# Reading a nanobody interface with a DUF2384 protein

The starting design was a 125-residue nanobody (VHH), and the model could not place it confidently on its target, a DUF2384 domain-containing protein from Acaryochloridaceae. Every structure and every effect on binding described here came from computation, not experiment.

Target sequence: MLNLPDSFDRFLTPEECAQIDQTLLPARDRFSIRIAVYSWRYLQEVSQGLGIGIAELQPQQIEDWLRQDSSLQANELADESFMDLFGRLLISSLVPLHKIAQQDSVEIEALTLPQIISWFENQVKATL

Starting nanobody: QVQLVESGGGVVQTGDSLMLSCTVSGHTDDIDLGGWFRQTPRKQREFVAAILDGNIYKIYGNSVKGRFTVSRDNAKNMVYLRMNSLKPEDTAVYFCAVDLGGHFIFIFGSSNLYWGQGTQVTVSS

Residues are numbered sequentially along each chain, without an antibody numbering scheme. All mutations were in the nanobody, and each step was made on the parent sequence, meaning the best design so far.

## The CDR3 and CDR2 contact surfaces

Step 1 introduced G102L/F108L in CDR3, and the variant was predicted to bind better than the start. A defined pose emerged, with L102 resting against the target's Q123 and L108 among the target's L2, L85 and L89. Leucine is a natural partner for such a hydrophobic patch, although either mutation could have driven the gain. This variant became the parent sequence.

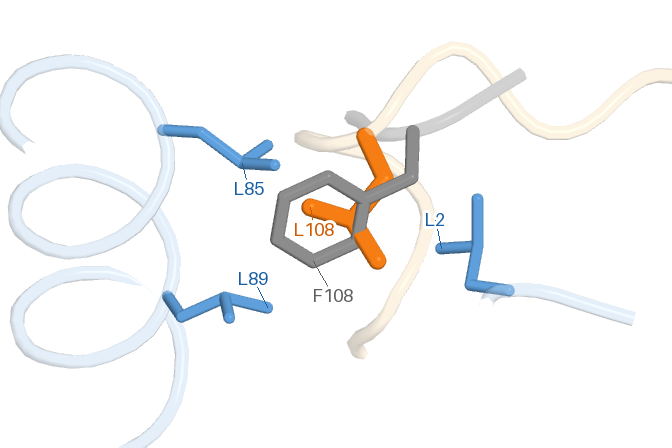
F108L beside the target's L2, L85 and L89, with the old side chain in gray, the new one in orange and target residues in blue. The close-ups each come from a single predicted structure, whose polar contacts are dashed; a bond that most other predictions lack is treated as absent in the text.

With Y57K/L108Y introduced in step 2, predicted affinity fell sharply. In the parent sequence, Y57 of CDR2 lay against the target's P59 and L94, while L108 occupied the leucine patch. The variant had no reliable pose and was discarded. A tyrosine hydroxyl may have been hard to accommodate among leucines, but two contact sites had changed at once.

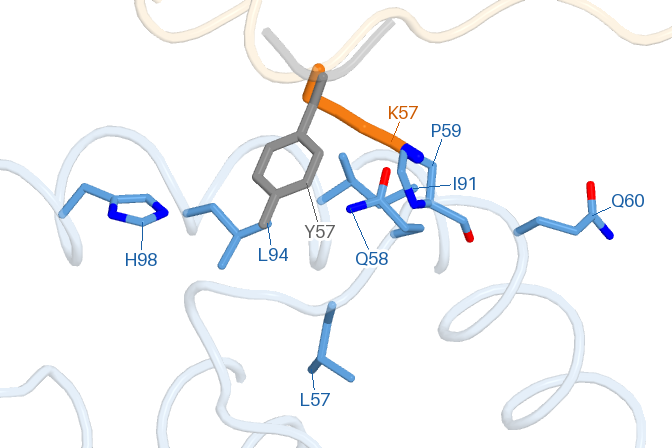
Y57K, laid onto the earlier pose, near the target's P59, L94 and H98.

In step 3, the computed call for N55L/Y57N was a loss, so the parent sequence stayed. The binder's N55 had made no lasting contact, whereas Y57 had covered the target's P59 and L94. The pose became uncertain, possibly because asparagine was too short and polar to replace that packing.

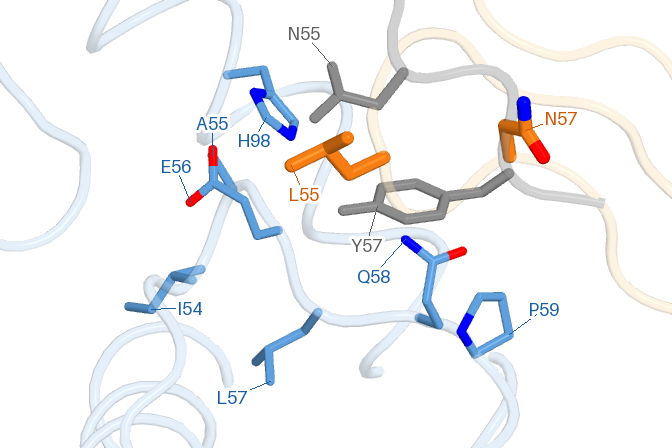
Y57N and N55L, laid onto the earlier pose, near target residues 54 to 59 and H98.

Step 4, N55Q/F104W, was predicted to be about neutral and was not kept. Glutamine, like asparagine, found no stable partner from binder position 55. In CDR3, F104 had contacted the target's S32, I35, A36, S92, S93, P96 and F120, with a backbone hydrogen bond to S92. W104 retained only the packing on S92, S93 and P96, and the binder's N62 lost a hydrogen bond to the target's D84. These losses left the neutral result unexplained.

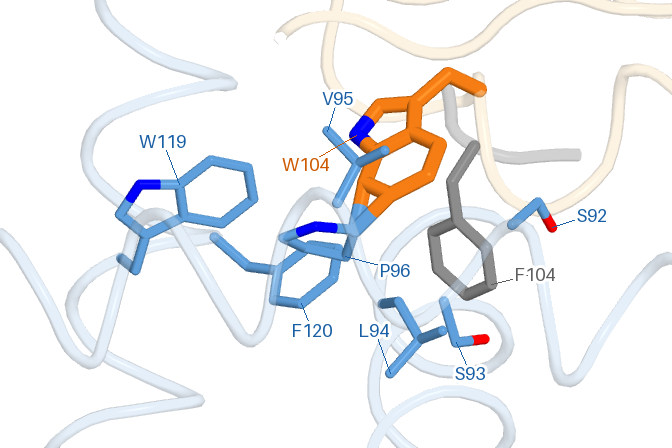
F104W beside target residues 92 to 96, W119 and F120.

## Around the target's R88

In predicted binding, the I59A/S110D pair of step 5 was a large step backward, and it was dropped. The binder's I59, in CDR2, had leaned on the target's R88 and I91, while S110 in CDR3 had no consistent contact. The variant could not be placed with confidence. Alanine probably left too little side chain for that packing, though the added charge could also have mattered.

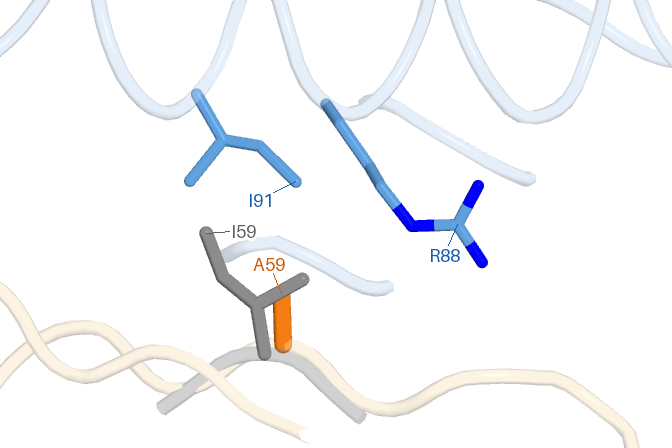
I59A beside the target's R88 and I91.

When I59F/S110T was made in step 6, modelled binding went far down, and the parent sequence was retained. Again no dependable pose remained. Serine to threonine is a mild change at a position without steady contacts, so suspicion fell on the phenylalanine, whose flat ring may have fitted the target's R88 and I91 less well than branched isoleucine.

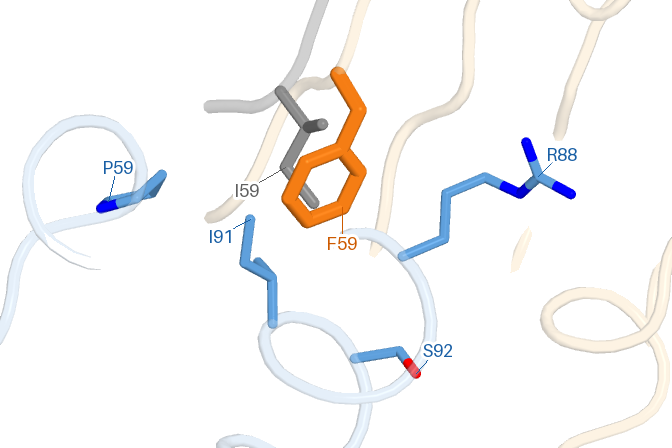
I59F near the target's P59, R88, I91 and S92.

According to the prediction, the L102S/I107F variant of step 7 bound worse than the parent sequence, which stayed in place. L102 had touched the target's Q123, and I107 had packed against the target's R88 and S92. Serine removed hydrophobic surface at one site while phenylalanine added bulk at the other. With the pose unresolved, their effects could not be separated.

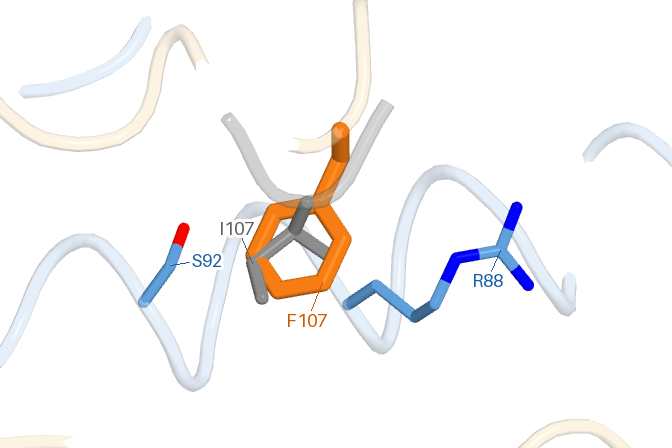
I107F beside the target's R88 and S92.

With F106L introduced in step 8, computed affinity held roughly steady, and the mutation was not adopted. Neither side chain at this CDR3 position engaged the target consistently, which plausibly explained the indifference.

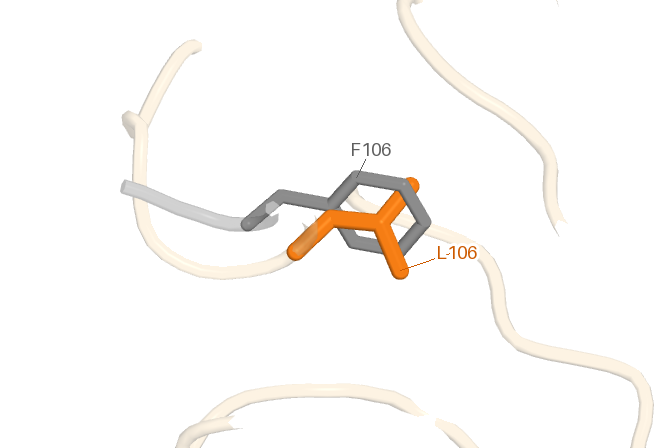
F106L, with no target residue close enough to be drawn.

For I59W/L108W in step 9, the predicted call was a heavy loss, and the variant was set aside. The largest side chain replaced both I59, against the target's R88 and I91, and L108, in the leucine patch, and no trustworthy pose survived. Smaller and larger residues at binder position 59 had now all accompanied steep losses, suggesting a need for isoleucine's shape, although none was tested alone.

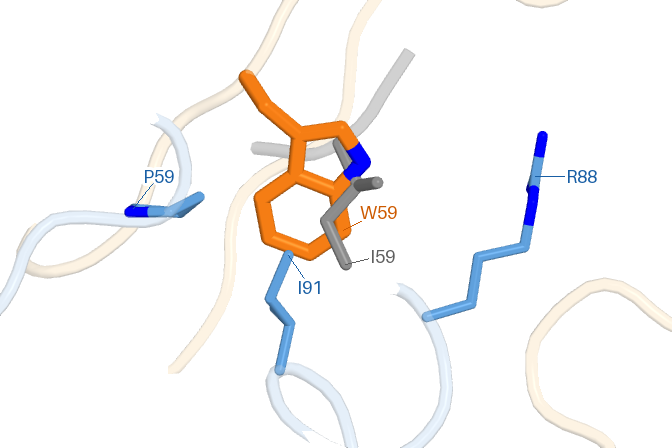
I59W near the target's P59, R88 and I91.

Step 10, I107F/L108W, helped predicted binding and supplied the new parent sequence. F107 gave up the contacts that isoleucine had made with the target's R88 and S92, and W108 took them over. The tryptophan kept the target's L85 and L89, let go of L2 and formed a hydrogen bond to S92. An indole suits such a mixed site, offering a broad nonpolar face and an NH donor. Nearby, the binder's I105 gained packing on the target's F31, S32 and I35, while F104 lost S32.

Both mutations had appeared in losing pairs. Their success together pointed toward L102S and I59W as the earlier liabilities, though the two may also have depended on each other.

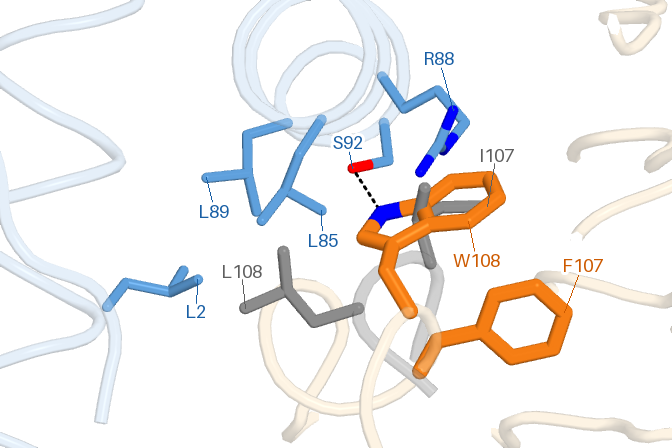
L108W and I107F near the target's L2, L85, R88, L89 and S92.

## CDR2 and the target's H98

In step 11, N55L/Y57K was a predicted improvement and was carried forward. The binder's L55 settled against the target's L94 and H98, where asparagine had found no steady hold. The binder's K57 lost a hydrogen bond to H98 that tyrosine had made in the parent sequence, but kept the packing on the target's P59 and L94 and hydrogen-bonded to the backbone of the target's A55 and L57. The binder's I59 lost contact with R88.

Lysine can pack with its long hydrocarbon stem while its amino group reaches backbone carbonyls, a combination that asparagine in step 3 could not offer. The result also cast suspicion on L108Y in step 2, although the surrounding sequence had since changed.

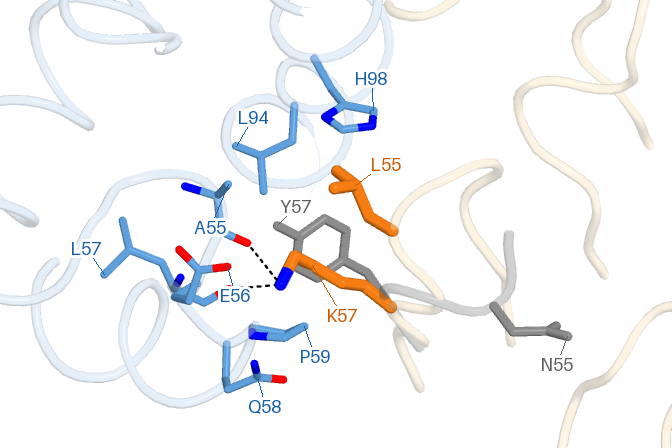
Y57K and N55L beside target residues 55 to 59, L94 and H98.

## Within the CDR3 and CDR2 loops

When L102D/H103L was made in step 12, predicted binding dropped steeply, and the pair was rejected. In the parent sequence, L102 only grazed the target's Q123 and T127, and H103 only brushed the target's R28 and D29. Such light contacts did not readily account for the loss of a credible pose. The mutations may have disturbed the shape of CDR3.

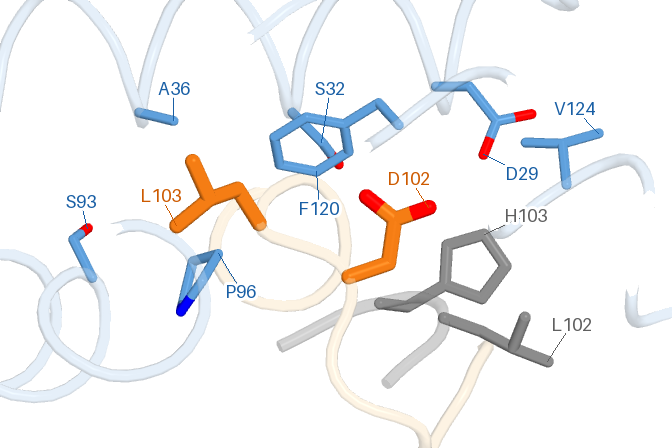
H103L and L102D, laid onto the earlier pose, with target residues including D29, S32, F120 and V124.

The G54E/L102D variant of step 13 was predicted to bind far worse than the parent sequence and was also rejected. The binder's G54 had lightly touched the target's H98. The nanobody now adopted a different pose, in which neither acidic residue held a contact. Replacing glycine may have strained CDR2, but every pair that put a polar residue at binder position 102 had lost, hinting that leucine mattered there.

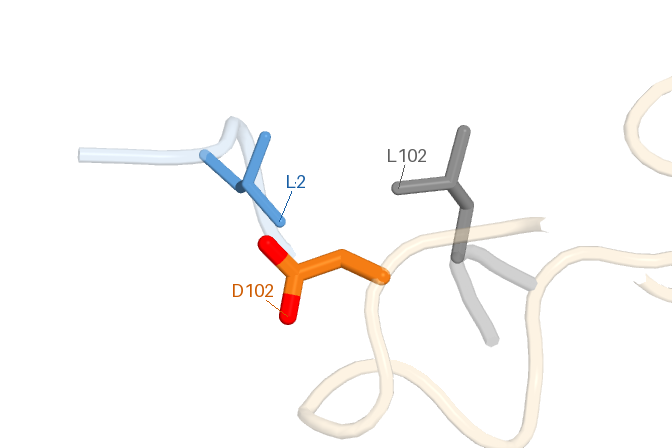
L102D near the target's L2, with the old binder laid onto the new pose.

With I105V introduced in step 14, modelled affinity rose, and the variant became the parent sequence. In the preceding model, I105 packed against the target's S32, I35 and L89. Valine kept these and added F31. The binder's L102 also gained the target's W119, while F104 lost F120. This mutation came alone and so earned the credit, perhaps because a side chain shorter by one carbon let CDR3 seat more snugly.

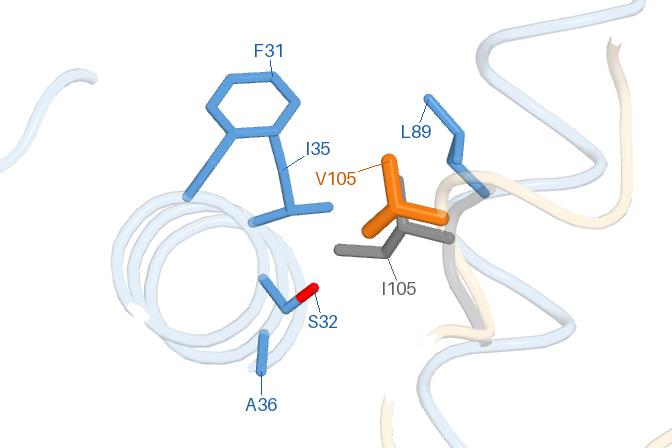
I105V among the target's F31, S32, I35, A36 and L89.

The computed call for I56L in step 15 was a large loss, so isoleucine stayed. The binder's I56 had no persistent target contact, yet the variant lacked a convincing pose. Contacts gave no explanation, though isoleucine's branching near the backbone may have supported the shape of CDR2.

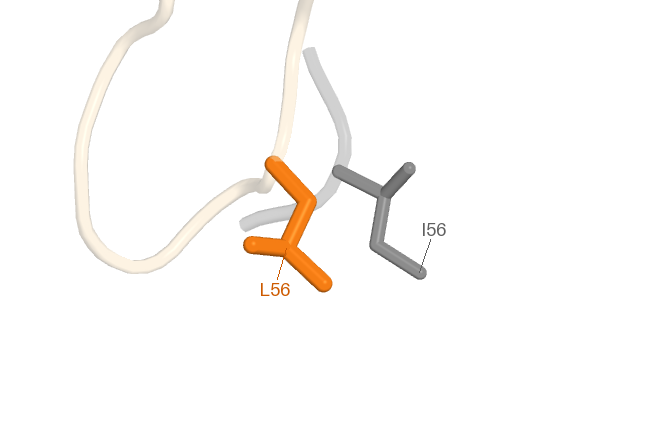
I56L, laid onto the earlier pose, with no target residue close enough to be drawn.

## The whole interface

The best design was that of step 14, which differed from the start by N55L/Y57K/G102L/I105V/I107F/F108W. It had a confidently modelled interface and was predicted to bind far better than the start.

Final nanobody: QVQLVESGGGVVQTGDSLMLSCTVSGHTDDIDLGGWFRQTPRKQREFVAAILDGLIKKIYGNSVKGRFTVSRDNAKNMVYLRMNSLKPEDTAVYFCAVDLGLHFVFFWGSSNLYWGQGTQVTVSS

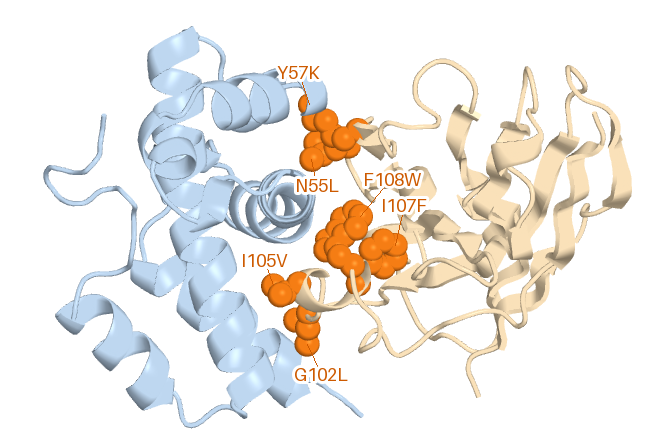
The final complex, with the target in pale blue, the binder in pale orange and side chains that differ from the start as orange spheres.

The predictions favored a hydrophobic CDR3 spread across the target's helices. That meant leucine at binder position 102 against W119, Q123 and V124, and compact valine at 105 against F31, S32, I35 and L89. Phenylalanine at 104 covered I35, A36, S92, S93 and P96, with tryptophan tolerated in its place. Tryptophan at 108, introduced alongside F107, packed on L85 and R88 and hydrogen-bonded to S92.

In CDR2, they favored leucine at 55 against the target's L94 and H98, lysine at 57 reaching the target's backbone, and isoleucine at 59 against I91. Other modelled contacts were never varied: the binder's D30, D32 and D53 formed salt bridges with the target's K99, its K65 paired with E63, and its L52 packed on I91, S92 and V95.

The predictions argued against replacing the binder's I59, putting serine or aspartate at 102, and, less clearly, introducing E54, N57 or Y108, all on the evidence of paired mutations. The one isolated warning was to keep the binder's I56, even though it had no steady contact with the target.